A tyrosine on a strand of 7,8-dihydroneopterin aldolase, from the Bacteroidota/Chlorobiota group, marks the site studied here. Nearby lie a second tyrosine in a loop and a short helix carrying a leucine among polar residues. All structures and effects on binding described below are computed, and none has been tested by experiment.

Target: MKEASLMRLSIKSAQFYSYHGVKQEEQTLGGKYEVDLDLYYDATQAIVNDDVKYALNYEEAFYCIEEVINSDEGYNLVETIANEILQMAMEKFSNLEKANVRVRKMSVPIRRVVDYIEAEQTLIRKK

Starting minibinder, 78 residues: HFSPEVEQLFKEIKGLPKEFLNLLNPDEIDKIDKLREKLLEKVIDAKEEPNEERRIEKLEDIKEIVEEAIEEQAKKNQ

This is the structural model for those sequences.
């Protein structure tokens, strides 16, 4: 029996400036966002063949994040942004088995003692 | 909840276009975010200004700062 070979491709601390949120100043002035994306894929073919064509293209993975976070369509919730990134990644890479995203809103109210808020979501492909 | 003057200001301000957002590097992102914090402080200061003429002047200054920042970024991106 062959063991499952689940490889993780990670993009850490991708930084963006964009316009999301329910508050008028967020929609007009924007804010800083940070994103971590973990993509889990069956790396069997990449490992067996030692061939880059079977690996996930990390530039295309980054563009999944960028297309969502810098969309003309503003989102009200960081949870929505997180879900949209995962949906785009699952559509883009048919060999993904699991994906995890963490979206950080870095531009929190000045008087708060926290550095950011973060939404994290995991999707697992149904078979 | 903002006053009518502040709400009108926000309707007149336009952010960076999507194509410019895709070109920002981390240093530019941090610079823009620091400007955002400064602008929010100025909005609060303008909101707390009881004199109508001074308040309008403060709001106009905010608008000019944003417009100048957008023009500066556009020149960098060509």
């Amino acid at each position: 029996m062959k063991e499952a070979s689940l490889m993780r491709l990670s993009i850490k601390s991708a930084q963006f400036y964009s316009y999301h949120g329910v508050k008028q100043e967020e929609q007009t002035l924007g804010g800083k966002y940070e994103v971590d994306l973990d993509l889990y894929y069956d790396a069997t073919q990449a490992i067996v063949n030692d061939d880059v064509k079977y690996a996930l293209n990390y530039e295309e993975a980054f563009y999944c994040i960028e297309e969502v976070i810098n969309s003309d369509e503003g989102y009200n919730l960081v949870e929505t942004i997180a879900n949209e990134i995962l949906q785009m990644a699952m559509e883009k890479f048919s060999n993904l088995e699991k994906a995890n995203v963490r979206v950080r809103k870095m531009s929190v109210p000045i008087r708060r003692v926290v550095d950011y808020i973060e939404a994290e979501q995991t999707l697992i492909r149904k078979k | 909840h903002f006053s009518p003057e502040v709400e009108q200001l926000f309707k007149e301000i336009k952010g960076l276009p999507k194509e410019f957002l895709n070109l920002l590097n981390p240093d530019e992102i941090d610079k823009i975010d620091k400007l955002r914090e400064k602008l929010l402080e100025k909005v609060i200061d303008a909101k707390e200004e009881p004199n109508e003429e001074r308040r309008i002047e403060k709001l106009e200054d905010i608008k000019e700062i944003v417009e100048e920042a957008i023009e500066e970024q556009a020149k960098k991106n060509q």

On binder helix 1, F10 rests against target Q24 and T28, I13 against T28, and L21 against the strand tyrosine, Y17. On helix 2, binder I29, D30, I32 and D33 face the target's strands, R36 reaches its loop residue S107, and L39 and L40 meet its helix. This design is the first running best, and each mutant is built on and compared with the running best of the moment.

## Mutant 1: G15Q, K18N

Together, G15Q and K18N come out far behind in the prediction. On helix 1, G15 only grazes target Y19, and K18 grazes target N70. The mutant cannot be placed reliably on the target, and such faint original contacts do not explain so large a loss.

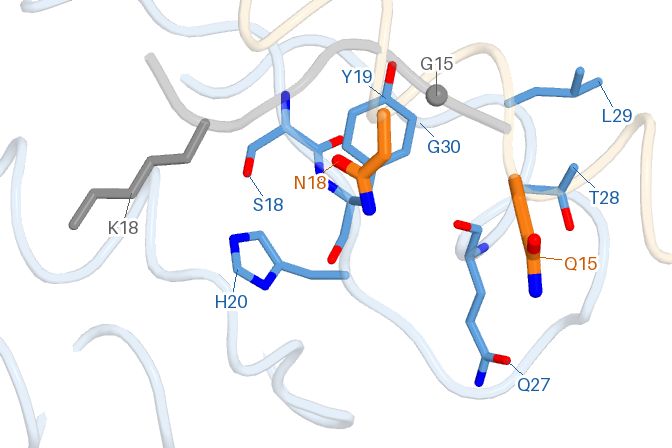
G15Q and K18N, overlaid on the earlier pose near target Y19, Q27 and T28, with old side chains gray, new ones orange and target residues blue. Throughout, dashed lines are the polar contacts of just the one model drawn; the discussion ignores those that don't recur across predictions.

## Mutant 2: N22D, R36S

The swaps N22D and R36S are predicted to weaken binding greatly. Binder N22 has no lasting target contact, whereas R36 lies against target S107 and hydrogen-bonds to it. Serine is probably too short to do the same, but no dependable complex emerges, and the new charge at position 22 may share the blame.

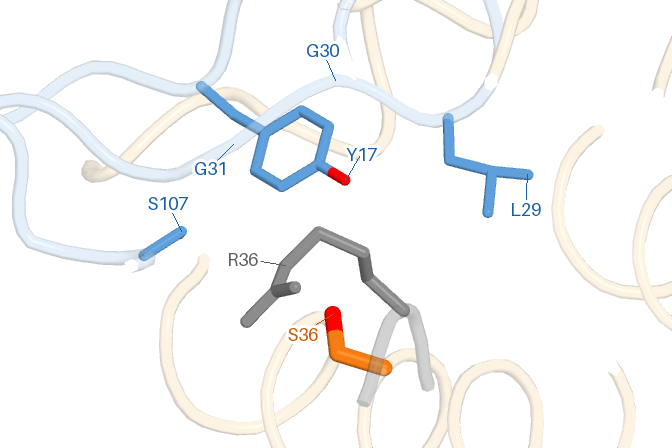
R36S, overlaid on the earlier pose, with target Y17, L29 and S107.

## Mutant 3: K18N, R36Y

Pairing K18N with R36Y is computed to be unfavorable. Binder N18 now touches target Y19, and the backbones of N18 and K14 hydrogen-bond to it. Binder Y36 trades the S107 hydrogen bond for contact with target L29 and V108, while binder D33 gains target P109. These additions apparently fail to replace what arginine supplies.

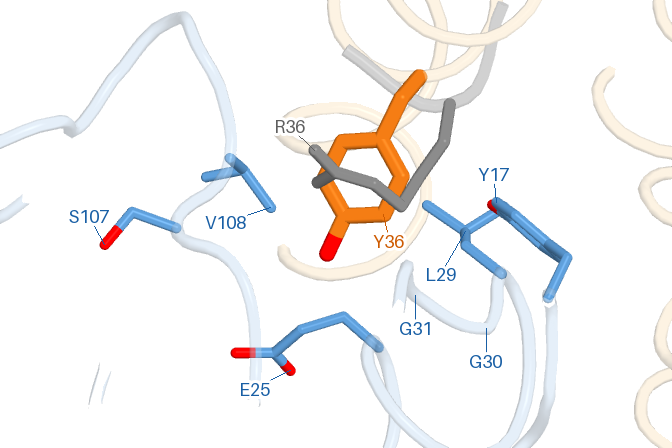
R36Y among target L29, S107 and V108.

## Mutant 4: K18N, R36W

With K18N and R36W, the design is strongly disfavored by the calculation, and its placement is uncertain. Only position 36 differs from the previous mutant, so tryptophan fares worse than tyrosine here. Its larger, rigid ring may fit poorly where flexible arginine reaches target S107.

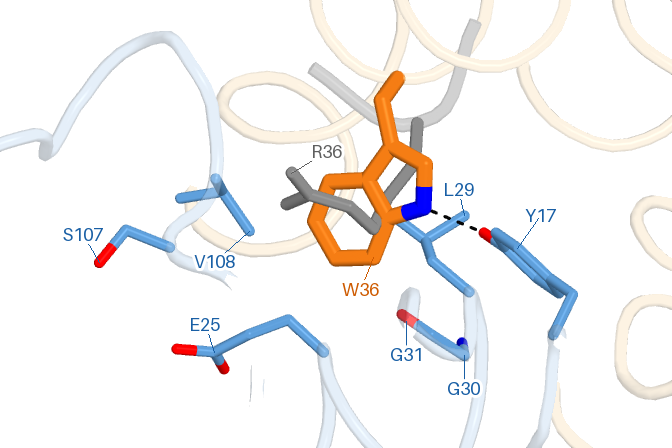
R36W beside target Y17, L29, S107 and V108.

## Mutant 5: L16W, L39H

L16W and L39H are predicted to destabilize the complex severely. Binder L16 only brushes target Y19, while L39 makes a hydrophobic contact with target L29. Polar histidine may suit that leucine poorly, or tryptophan may crowd helix 1. Without a trustworthy model of the mutant, both remain guesses.

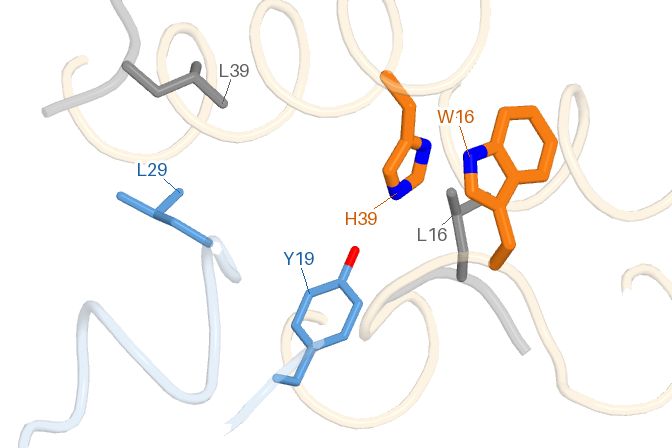
L16W and L39H with target Y19 and L29.

## Mutant 6: I13V, L16M

The helix 1 pair I13V and L16M falls far behind in the prediction, with no reliable bound arrangement. Valine shortens the side chain that meets target T28, and methionine reshapes one that scarcely reaches target Y19. Both swaps are conservative, and the contacts do not account for the size of the drop.

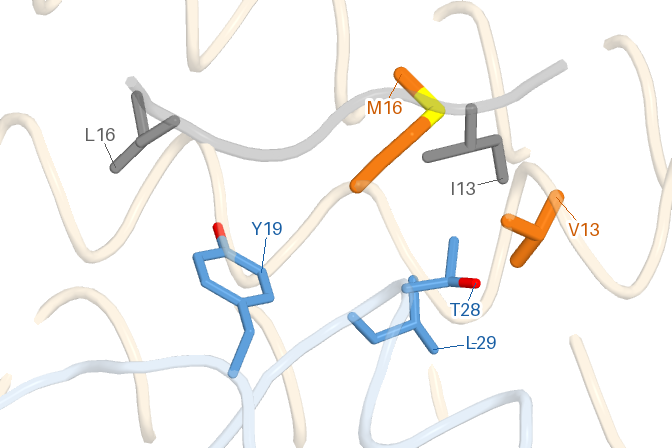
I13V and L16M, overlaid on the earlier pose, near target Y19, T28 and L29.

## Mutant 7: D33N, E41S

On helix 2, D33N and E41S are computed to be highly unfavorable. Binder D33 sits against target K32 and hydrogen-bonds to S107, while E41 has no steady partner on the target. Each swap removes a negative charge, but the mutant has no credible pose to show whether charge is the cause.

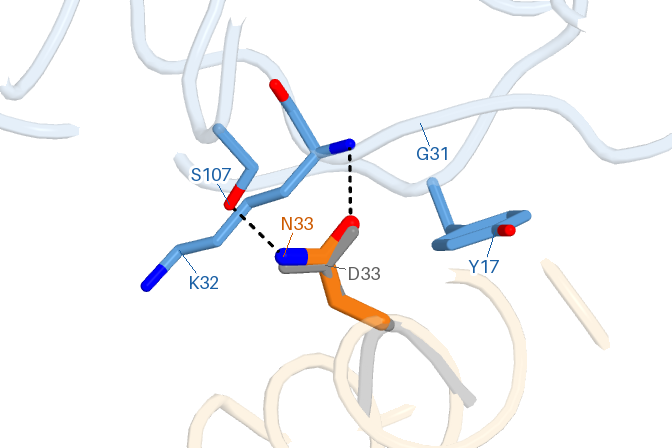
D33N near target Y17, K32 and S107.

## Mutant 8: F10Q, R36L

Combining F10Q with R36L is predicted to weaken binding sharply. The ring of F10 covers target Q24 and T28, but glutamine only skims Q24. L36 meets target Y17, L29 and V108, yet its side chain cannot hydrogen-bond to S107. Either loss could matter, and new contacts from binder K18 to target Y17 and from binder D33 and E37 to target P109 do not compensate. The starting design is still the running best.

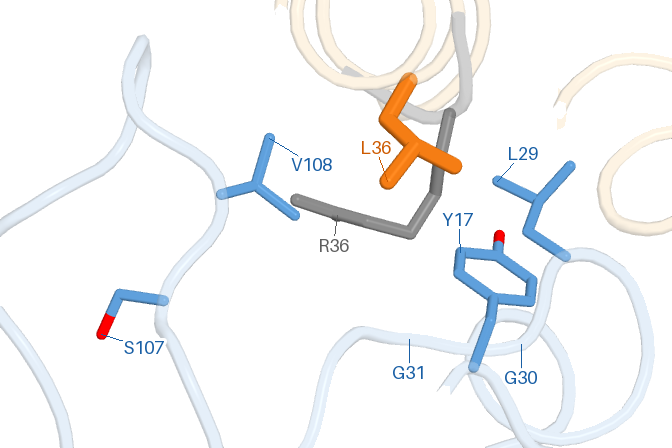
R36L among target Y17, L29, S107 and V108.

## Mutant 9: P17M, I29M

P17M and I29M come out ahead in the prediction, and both enter the running best. Binder P17 has no steady target contact, but M17 reaches target Y19 and L29. Binder F2 and K14 also gain contact with target Q24 and T28, respectively. M29, meanwhile, loses the hold that isoleucine has on target Q15, F16 and K32.

A flexible, nonpolar methionine plausibly suits the surface formed by a tyrosine ring and a leucine, and removing proline may relax helix 1. Because the swaps arrive together, neither can take sole credit.

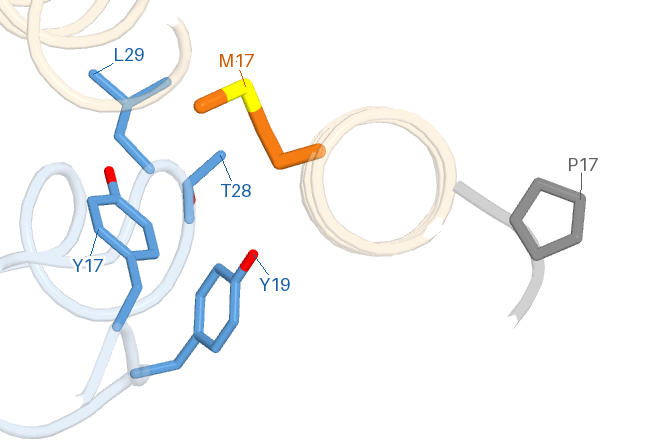
P17M near target Y17, Y19 and L29, with the old binder overlaid on the new pose.

## Mutant 10: M17K, L40S

The combination of M17K and L40S is heavily disfavored by the calculation. Binder K17 touches target Y17 and L29, hydrogen-bonding to the former and to the backbone of the latter, but leaves Y19. Serine at 40 hardly reaches target E25, where leucine rests. The binder shifts, and its K18 backbone loses a hydrogen bond to target Y19. The new polar bonds seem a poor exchange for nonpolar coverage.

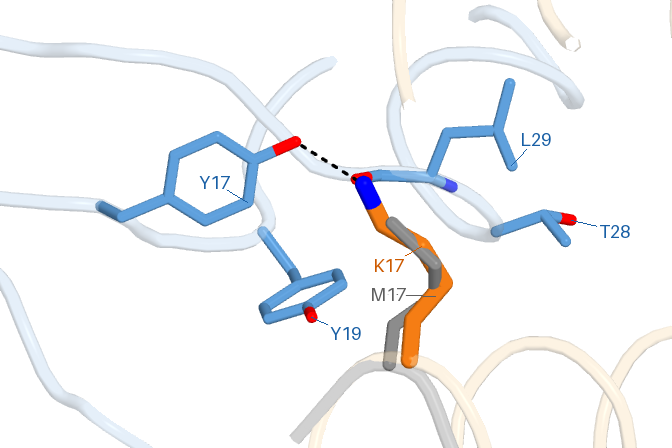
M17K with target Y17, Y19, T28 and L29.

## Mutant 11: L21Q, D33V

L21Q with D33V is predicted to strengthen binding. Binder Q21 keeps leucine's contact with target Y17 and adds hydrogen bonds to that residue's backbone and to Y19. V33 stays against target K32 and also meets Y17. Binder M29 now settles on target Q15, F16 and Y17, although the bond from the K18 backbone to target Y19 disappears.

Glutamine's amide can both donate and accept hydrogen bonds, and valine offers the tyrosine a nonpolar neighbor, so either swap may contribute. Both join M17 and M29 in the running best.

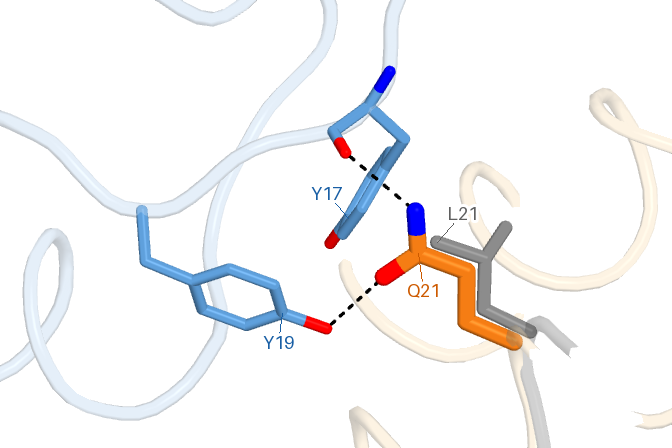
L21Q beside target Y17 and Y19.

## Mutant 12: E5K, E57A

E5K and E57A leave predicted binding about the same and are not kept. Position 5 on helix 1 and position 57 on helix 3 make no lasting target contact before or after, which probably explains why the change in charge is tolerated.

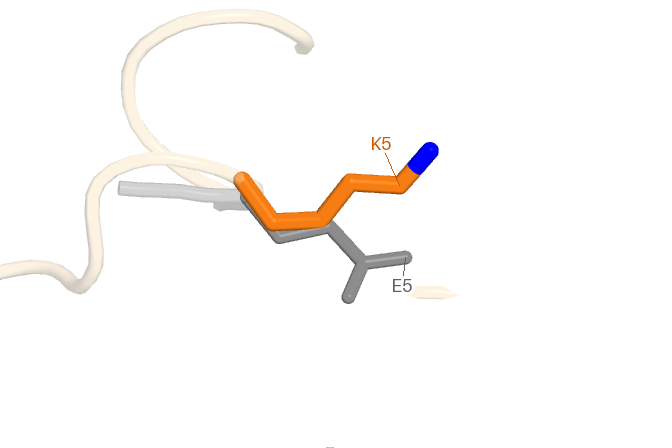
E5K, with no target residue close enough to be drawn.

## Mutant 13: M29I, R55K

With M29I and R55K, the prediction is roughly level, so the running best stands. Binder I29 retains target Q15, F16 and K32 but gives up Y17, while position 55 on helix 3 stays out of the interface. This strand surface seems to accept either hydrophobic side chain.

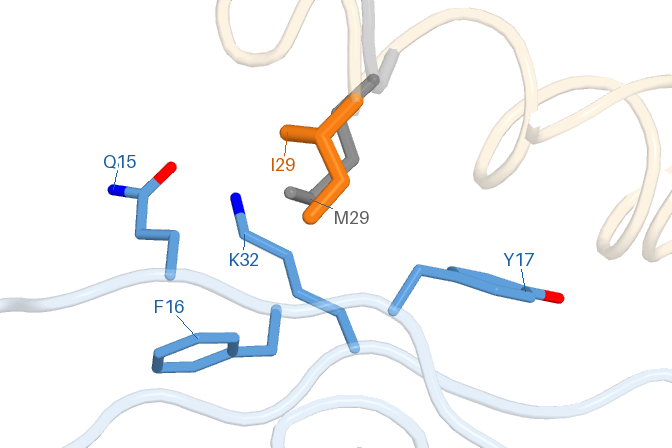
M29I with target Q15, F16, Y17 and K32.

## Mutant 14: I13T, K14Q

The neighboring swaps I13T and K14Q are computed to be about neutral, and neither is carried forward. Threonine, branched like isoleucine, still meets target T28. Binder Q14 preserves lysine's contacts with target Y19 and T28 and adds a hydrogen bond to the Q27 backbone. Such a bond may gain little if it merely replaces one with water.

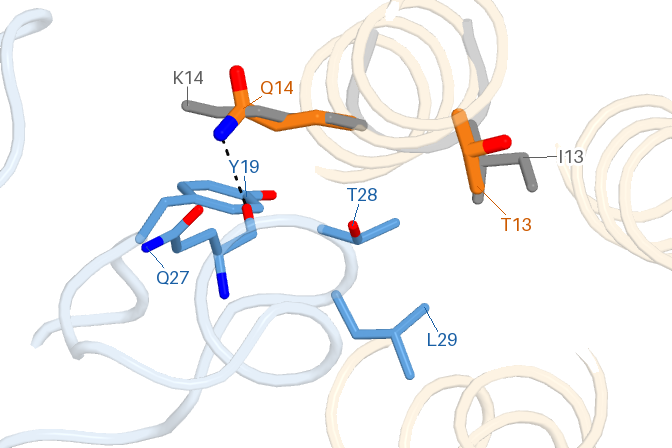
I13T and K14Q near target Y19, Q27 and T28.

## Mutant 15: M17K, K18D

M17K and K18D together are predicted to destabilize the complex. Binder K17 again leaves target Y19 and hydrogen-bonds to Y17, while D18 bonds to Y19 and L40 gains target L29. However, binder Q21 loses its hydrogen bonds to both tyrosines. The new charged residues may compete with glutamine for the same partners, on top of the loss of methionine's nonpolar contact.

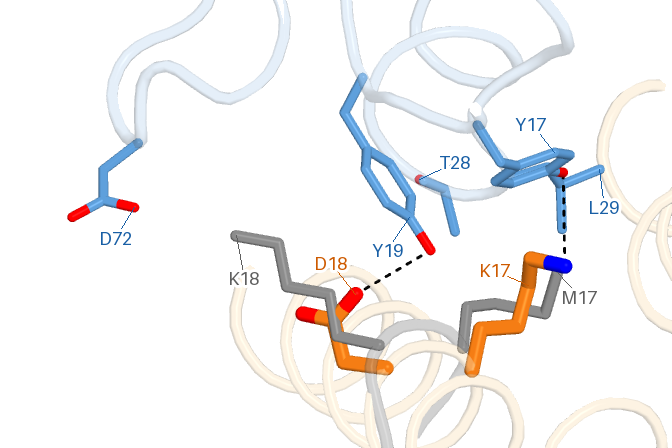
M17K and K18D among target Y17, Y19, L29 and D72.

## Mutant 16: V33I, L39M

The calculation finds little difference when V33I and L39M are introduced, and the running best is unchanged. Binder I33 still lies against target Y17 and K32, and M39 against target L29. Both helix 2 positions appear to have room for a similar nonpolar residue.

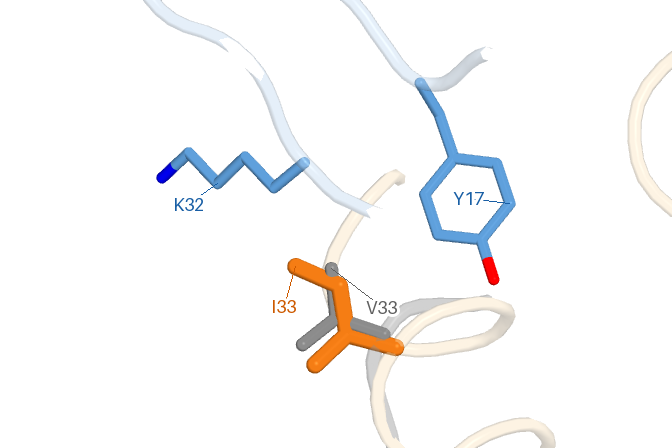
V33I beside target Y17 and K32.

## Mutant 17: F10L, K47T

F10L and K47T come out about even in the prediction and are set aside. Both new side chains still touch target Q24, but L10 loses target T28, and T47 cannot form lysine's salt bridge to target E25. Neither lost contact seems essential in this design.

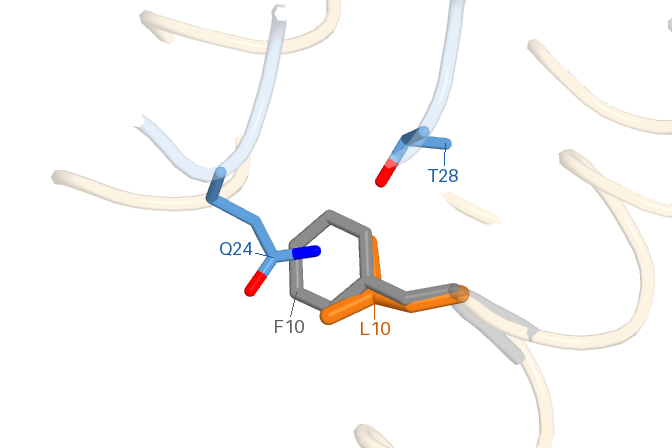
F10L with target Q24 and T28.

## Mutant 18: I13W, V33D

I13W plus V33D is computed to be very unfavorable. Binder W13 spans target T28 and L29. D33 regains its hydrogen bond to target S107, and binder D30 forms a salt bridge with target K32. Yet binder positions 33 and 36 both lose target Y17, R36 loses its bond to the target G30 backbone, and F2 leaves target Q24. Uncovering Y17 may be costly, though the bulk of tryptophan could also be responsible.

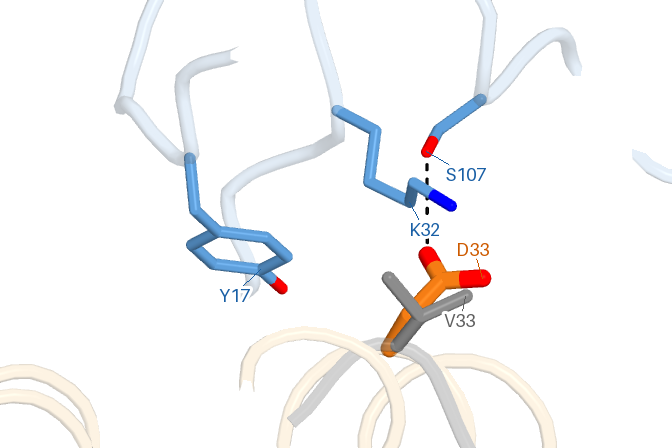
V33D near target Y17, K32 and S107.

## What the target wants

The overall best is mutant 11, which carries P17M, L21Q, I29M and D33V and comes out far ahead of the starting design in the prediction.

Final sequence: HFSPEVEQLFKEIKGLMKEFQNLLNPDEMDKIVKLREKLLEKVIDAKEEPNEERRIEKLEDIKEIVEEAIEEQAKKNQ

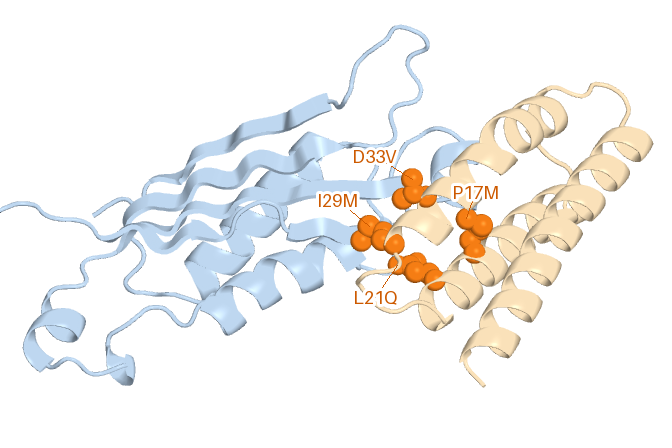
The whole final complex, with the target pale blue, the binder pale orange and the side chains that differ from the start as orange spheres.

The predictions favor a binder that surrounds target Y17, Y19 and L29. At binder position 17 they favor methionine, spanning Y19 and L29, and at 21 a glutamine that hydrogen-bonds to Y19 and the Y17 backbone. Valine or isoleucine at binder 33 joins I32 against target Y17, while methionine or isoleucine at binder 29 covers the adjoining strands. These preferences are inferred from paired swaps.

Binder 36 is best left as arginine, which in the final model lies along target Y17, L29 and S107 and bonds to the G30 backbone. Every mutant replacing it falls behind. Facing the target helix, the calculations accept binder phenylalanine or leucine at 10, isoleucine or threonine at 13, and leucine or methionine at 39, with L40, V43 and I44 extending the nonpolar face.

The predictions argue against lysine at binder 17, a return to aspartate at 33, tryptophan at 13, 16 or 36, and the polar replacements tried at 10, 39 and 40. An extra hydrogen bond or salt bridge does not by itself improve predicted binding, especially when it comes at the expense of existing contacts around the target's two tyrosines.